Engineer: How does a nanobody grip a surface that mixes exposed hydrophobic side chains with many acidic and some basic ones? The target is an AraC-type arabinose-binding/dimerisation domain-containing protein from Actinomycetes.

Target sequence: MARISPDTPELVDEGIVEVRTAELGGYTVDFLTIKQQFDMSDMLRGLPGDQCHCPHWGVVTRGAMTVRYADHEETARTGDVYYMPPGHVPAFEVGTQLIMFSPTEDVQATDEAIKRNLAALQGA

Starting nanobody: QVQLQESGGGLVQAGGSLRLSCAGSGRTLSNAYVAWFRQAPGKEREFVSSIIDSDGDTVYRDSVKGRFTIARDNAANAVYLQMNSLKPEDTAVYYCAAGGRYSPGFYWGQGTQVTVSS

A model of the two together, with the target as the first chain:
């Protein structure tokens, strides 16, 4: 058995969010603490449908996350276990804490695409 | 609090070289998307180069490809831009920008001036 405690991975302070990240069995595990309300819309601009296509599994340990899809929204709250299929745009309430599992190869490819699109838009 | 500090700018003659450095505080750069942008007076800010993640995948604007090299130094928590064969059109304020997995945008440094005289 391998396990990760939520305060063991290195803390990365992104300003509006704090992240601790570790690898577990081919999955990237992110422990998020939301410091300010935000959504992922600007980061996802330029991807297919302006959406994230990396699948995510996880649990909301505090607060709430609202996920927009092409034709509806769903909200996960404290204690909910969730699955985000491809084609989503998450938004987070302030004070939310959650754990997110993503296949490592898929999340790395998605992060690369997001940041390259943002850089291209700011450099154009 | 995340802060980025650029250094290594200065005055150099055409054909010369400079090495810019982007040092991070309050954040590890080793797992961040880091990019260099530049802005000449009266012009819009433009993308120069980027490096993402531990795989070292790099991107360059066409006009600097083959002359500039971006590299990560995880031990120093820094990203470098080696600028060779400098031309007067490379004159600008160079900015370092960083974004993490969940950043809604970039954190920006204050910039370092590069001046290339003919």
């Amino acid at each position: 058995m391998a396990r990760i405690s939520p305060d063991t991975p290195e803390l990365v302070d992104e300003g509006i969010v704090e992240v601790r990240t570790a690898e577990l069995g081919g999955y990237t595990v992110d422990f998020l603490t939301i410091k300010q309300q935000f959504d992922m819309s600007d980061m996802l601009r330029g991807l297919p449908g302006d959406q994230c296509h990396c699948p995510h599994w996880g649990v909301v340990t505090r607060g709430a996350m609202t996920v927009r899809y092409a034709d509806h929204e769903e909200t996960a709250r404290t204690g909910d276990v969730y699955y985000m299929p491809p084609g989503h745009v998450p938004a987070f309430e302030v004070g939310t804490q959650l754990i997110m599992f993503s296949p490592t190869e898929d999340v790395q490819a998605t992060d690369e695409a997001i940041k390259r699109n943002l850089a291209a838009l700011q450099g154009a | 609090q995340v802060q980025l500090q650029e250094s290594g700018g200065g005055l150099v003659q055409a054909g010369g070289s400079l090495r810019l450095s982007c040092a991070g505080s309050g954040r590890t750069l080793s797992n961040a998307y880091v990019a260099w942008f530049r802005q000449a007076p009266g012009k819009e800010r433009e993308f120069v180069s980027s490096i993402i993640d531990s795989d070292g995948d790099t991107v360059y604007r066409d006009s600097v490809k083959g002359r500039f090299t971006i590299a990560r130094d995880n031990a120093a928590n820094a990203v470098y831009l080696q600028m060779n064969s400098l031309k007067p059109e490379d004159t600008a304020v160079y900015y370092c920008a960083a974004g993490g997995r969940y950043s809604p945008g970039f954190y920006w440094g204050q910039g370092t001036q590069v001046t290339v005289s003919s």

Analyst: It must cover the greasy patches without stranding charges. Every structure and binding outcome here is a computer prediction, not a measurement. Numbering runs sequentially along each chain. Mutations are always in the binder, and each variant is compared with the reference, the best design so far.

Engineer: Binder Y33 rests against target K115, and the backbone of binder S103 hydrogen-bonds to it. Is the Y33L, S103R variant tighter or looser?

Analyst: Looser, by prediction. It has no reliable pose, so the cause is unclear.

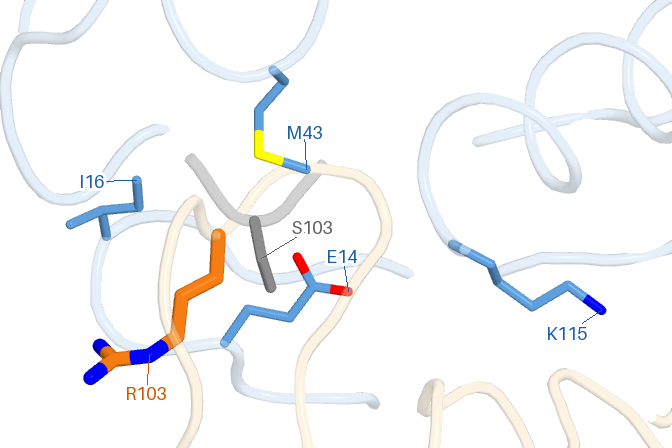
S103R near target E14, I16, M43 and K115, with the old side chain gray, the new one orange and the target blue. Dashes in these pictures mark polar contacts in a single prediction; the discussion ignores those that don't recur across predictions.

Engineer: Binder D57 sits near the like-charged target E112, while binder G99 grazes target E14 and K115. Do D57W and G99T diminish binding?

Analyst: No, predicted binding is about the same, so the reference stays. The pose shifts and W57 lies against target R116. The binder's CDR3 loop gains hydrogen bonds but loses hydrophobic contacts, which may cancel out.

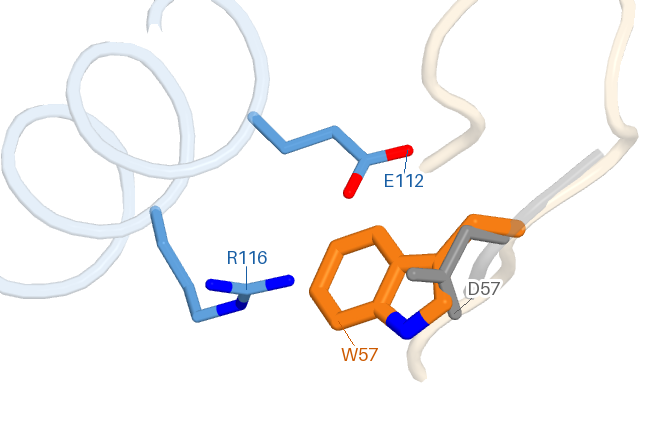
D57W with target E112 and R116.

Engineer: In CDR3, R101 forms salt bridges with target D30 and D111, and P104 touches target I16. Suppose R101W and P104T are present. Is this a poorer binder?

Analyst: Yes, the prediction is poorer, with no dependable pose. Tryptophan cannot pair with those acids, a plausible cause, though P104T may contribute.

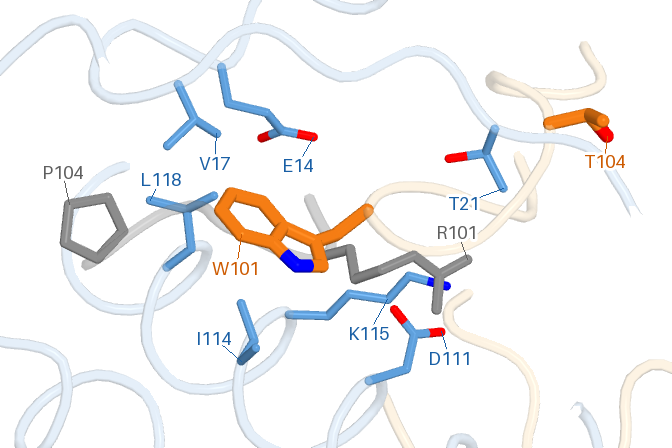
R101W and P104T, with target residues including E14, T21, D111 and K115.

Engineer: Back at binder D57, beside target E112, and the lightly touching G99, what is expected of D57S with G99A?

Analyst: They are expected to enhance binding, and this becomes the reference. In a shifted pose, S57 has no steady partner, A99 brushes target L118, and binder D55 pairs with target R116. Relieving repulsion may help, but neither mutation is tested alone.

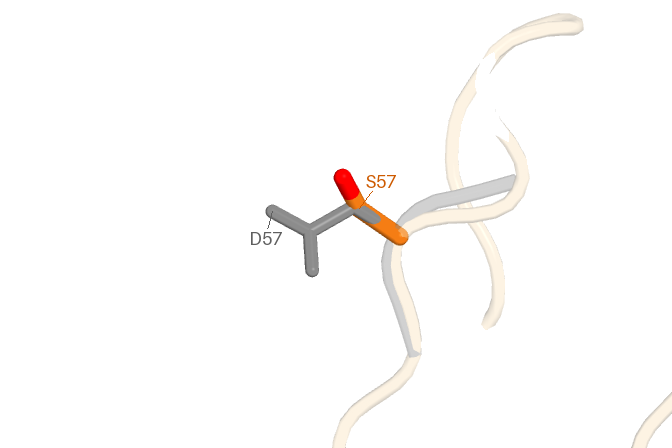
D57S, with the old binder laid onto the new pose and no target residue close enough to draw.

Engineer: Binder Y33 now covers target K115, L118, A119 and Q122. Binder D53 pairs with K115 but lies near target D111. With Y33Q and D53N, is binding increased, decreased or unchanged?

Analyst: Decreased, in the model. Q33 only grazes target K115, and N53 has no lasting contact. Losing the ring's broad coverage, the salt bridge or both could explain it.

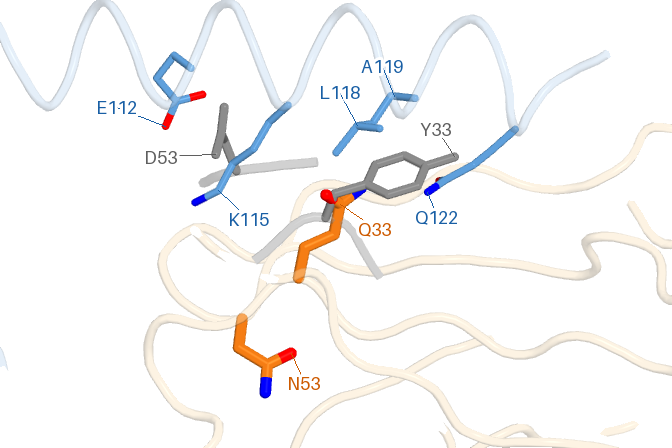
Y33Q and D53N with target E112, K115, L118, A119 and Q122.

Engineer: Binder G100, in CDR3, hardly touches target E14 and M43. Is G100R a stronger or weaker candidate?

Analyst: Weaker, it seems, with no convincing pose predicted. The loop may need glycine's small size or backbone flexibility here.

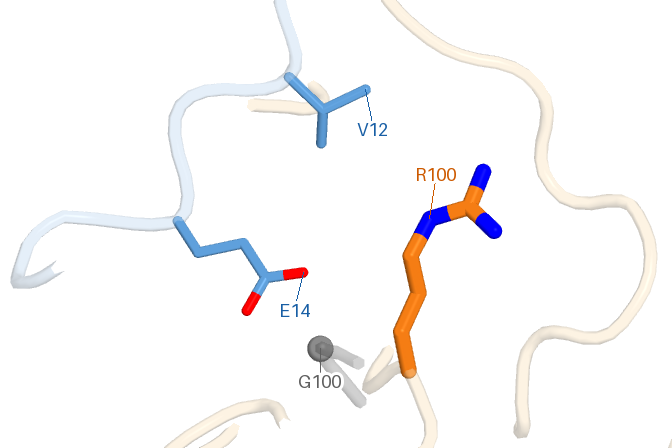
G100R laid onto the earlier pose, near target V12 and E14.

Engineer: Binder D55, in CDR2, has that salt bridge to target R116. Is D55S tighter or looser?

Analyst: Much tighter, by prediction, and it becomes the reference. S55 merely brushes target Q108 and E112, but the pose shifts: binder R27 pairs with target E14, and framework F37 and R45 engage target A119 and Q122. Shedding an acid near E112 may permit a better overall fit, outweighing the salt bridge.

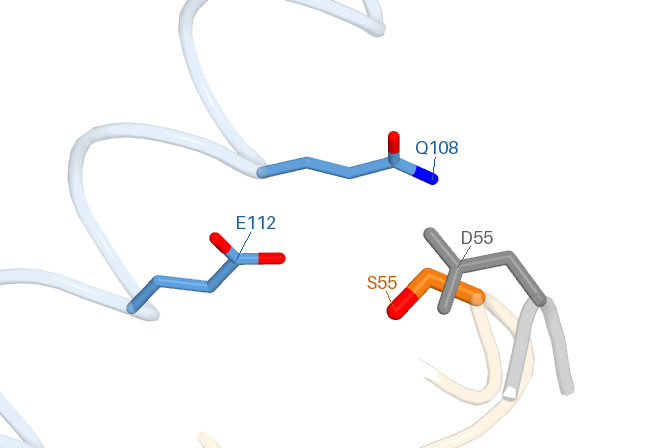
D55S with target Q108 and E112, the old binder laid onto the new pose.

Engineer: Binder Y102 lies on target V17, V19 and L32 and hydrogen-bonds to target D30. Binder F106 covers target L118, A119 and Q122. Do Y102S and F106Y diminish binding?

Analyst: Yes, predicted binding falls sharply, and no pose is trustworthy. Serine probably leaves the hydrophobic strand surface uncovered, though the added hydroxyl at 106 could also hurt.

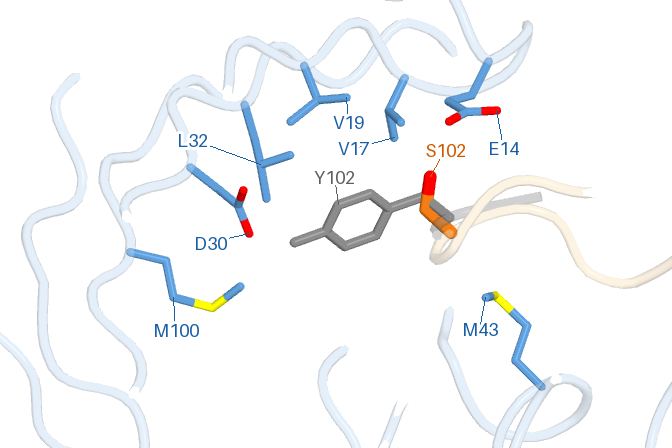
Y102S laid onto the earlier pose, with target residues including V17, V19, D30 and L32.

Engineer: Binder R27 pairs with target E14, and binder P104 touches target I16. Suppose we have R27S and P104R. Is the binder poorer?

Analyst: Yes, it is modelled as poorer. R104 pairs with target D42 and leans on target M43, but S27 has no stable contact, and binder R101 and Y102 lose some packing. The new salt bridge apparently cannot repay those losses.

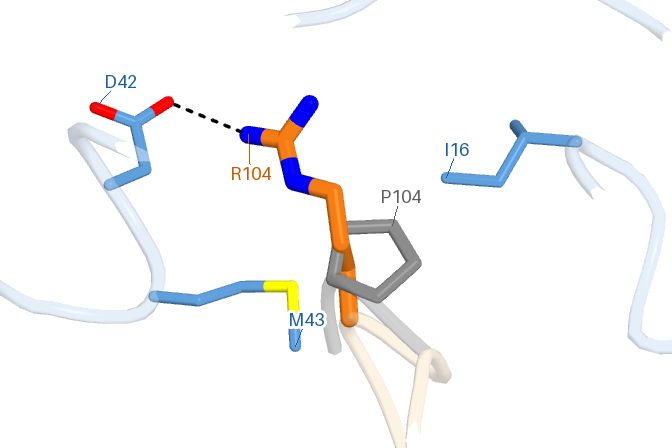
P104R with target I16, D42 and M43.

Engineer: Binder Y102 still has its hydrophobic patch and its bond to target D30, while binder S103 hydrogen-bonds to target E14. What is expected from Y102F with S103E?

Analyst: Enhanced binding is expected, making this the reference. F102 keeps target V17, V19 and L32 covered, so the hydroxyl looks dispensable. E103 lies against target E14 despite their like charges, and its backbone bonds to target K115. New backbone bonds from binder R101 and F102 to E14 may compensate, but credit cannot be split between the mutations.

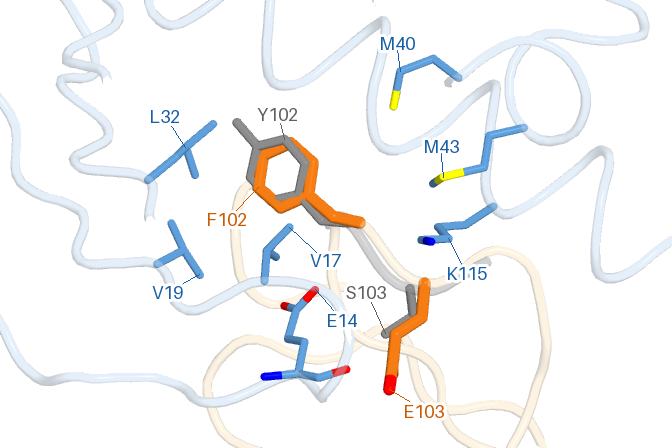
Y102F and S103E, with target residues including E14, V17, V19, L32 and K115.

Engineer: Binder R101 bridges target D30 and D111 and bonds to target T21, E14 and K115. Binder E103 touches the latter two. How would you classify binding with R101H and E103D?

Analyst: Greatly decreased, in the prediction. H101 reaches both aspartates, but with hydrogen bonds replacing salt bridges, and D103 sits near the like-charged target D13. Shorter and mostly neutral, histidine is probably a poor substitute for arginine, though both mutations may matter.

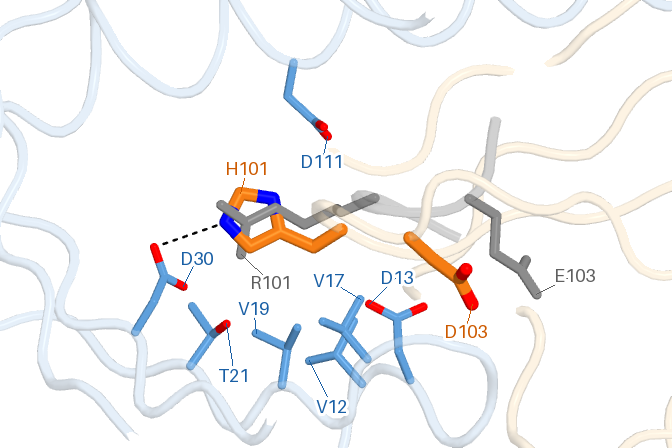
R101H and E103D, with target residues including D13, V19, D30 and D111.

Engineer: Binder S57 now hydrogen-bonds to target E112. Is S57I a stronger or weaker candidate?

Analyst: Far weaker, the model suggests. I57 rests on target Q108, while binder Y33 and F37 lose target A119 and Q122. Isoleucine cannot make serine's bond and seems to disturb the fit along the helix. Bulk alone may not explain it, since tryptophan was tolerated in an earlier design.

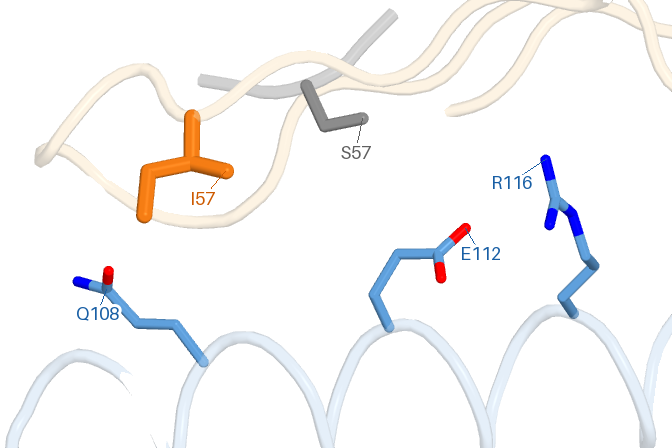
S57I with target Q108, E112 and R116.

Engineer: Binder T28 and N31, in CDR1, both touch target V12. Is the T28Y, N31W variant tighter or looser?

Analyst: Looser, as computed. W31 spreads over target V12, T21 and T28, but binder Y28 scarcely reaches V12, and binder R101 loses its salt bridge to target D111. The larger rings may nudge CDR3 out of position.

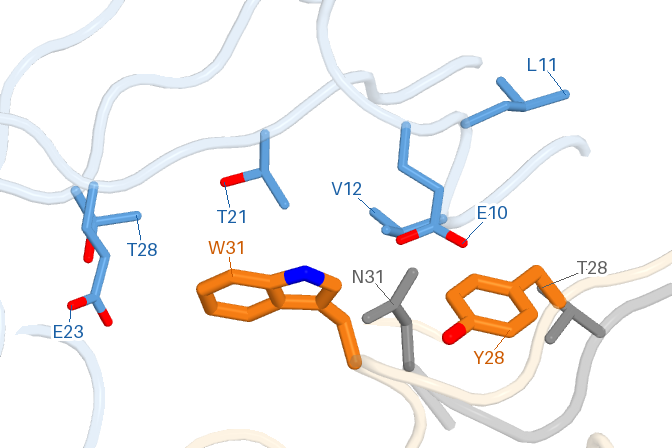
N31W and T28Y, with target residues including V12, T21 and T28.

Engineer: Binder S55 grazes target Q108 and E112, and the backbone of binder G100 bonds to target K115. Do S55R and G100N diminish binding?

Analyst: Yes, severely, in the prediction. R55 pairs with target E23, and N100 keeps the backbone bond while touching target E14. Yet binder Y33 and F37 lose target A119 and Q122, suggesting that one or both larger side chains unseat the binder.

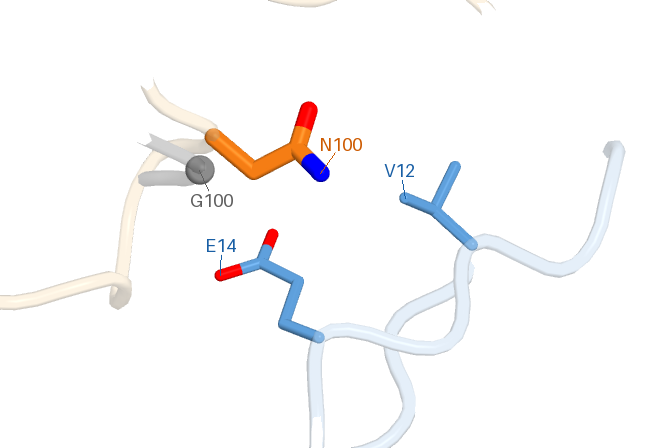
G100N with target V12 and E14.

Engineer: Binder I52 lies against target D111 and E112, and binder F106 against target L118, A119 and Q122. Suppose I52F and F106V are present. Is the binder poorer?

Analyst: Yes, predicted to be much poorer, without a credible pose. Valine may cover too little of the helix, or phenylalanine may crowd position 52.

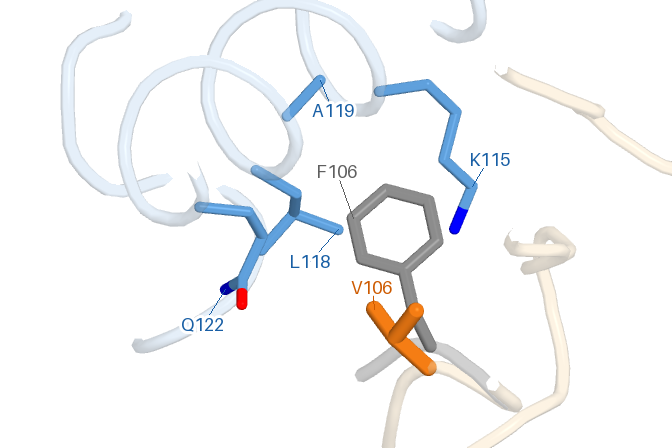
F106V laid onto the earlier pose, with target K115, L118, A119 and Q122.

Engineer: Binder S55 only skims target Q108 and E112, and binder V59 skims target R116. What is the expected effect of S55I with V59A?

Analyst: They are expected to diminish binding. I55 barely reaches target Q108, and A59 settles on target E112. Binder Y33 and F37 again lose contacts at the target's C-terminal end, so the CDR2 changes may tilt the binder.

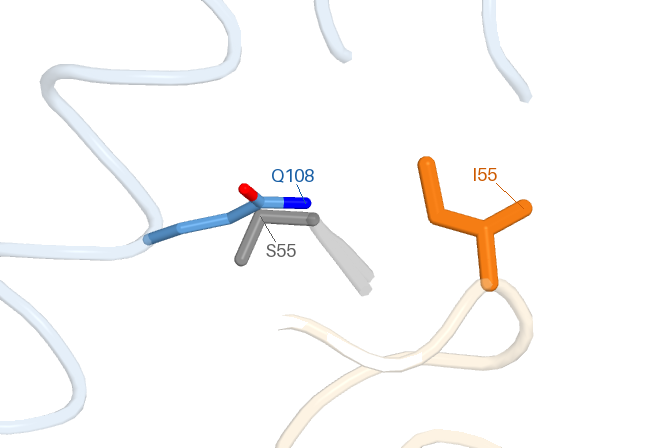
S55I with target Q108, the old binder laid onto the new pose.

Engineer: Which design is best overall?

Analyst: The one carrying D55S, D57S, G99A, Y102F and S103E. It is predicted to bind far better than the start, with a confidently modelled interface.

Final sequence: QVQLQESGGGLVQAGGSLRLSCAGSGRTLSNAYVAWFRQAPGKEREFVSSIIDSSGSTVYRDSVKGRFTIARDNAANAVYLQMNSLKPEDTAVYYCAAAGRFEPGFYWGQGTQVTVSS

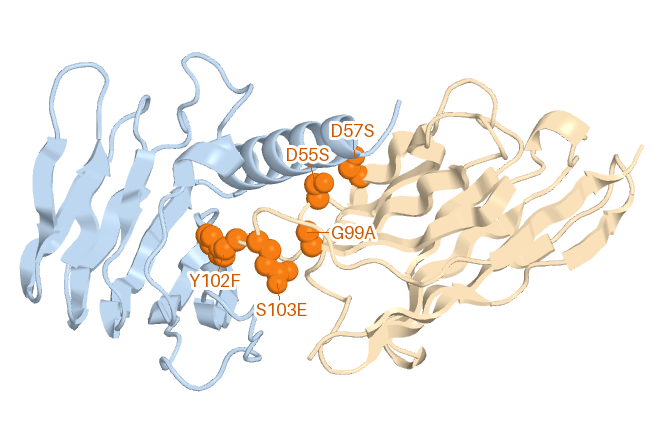
The final complex, with the target pale blue, the binder pale orange and the mutated side chains as orange spheres.

Engineer: So what does this target want from a binder?

Analyst: The predictions favor a CDR3 with arginine at 101 for target D30 and D111, an aromatic ring at 102 for target V17, V19 and L32, and backbone bonds to target E14 and K115. Binder Y33, F37 and F106 provide rings against the helix around target A119, while binder R45 and R61 bond to the target's tail. Most of this rests on contacts and paired mutations.

Single mutations give firmer support for glycine at binder 100 and small, neutral, polar serines at 55 and 57, facing target E112. The predictions argue against acids at those serines, isoleucine at 57, and extra bulk or new salt bridges that cost the existing fit.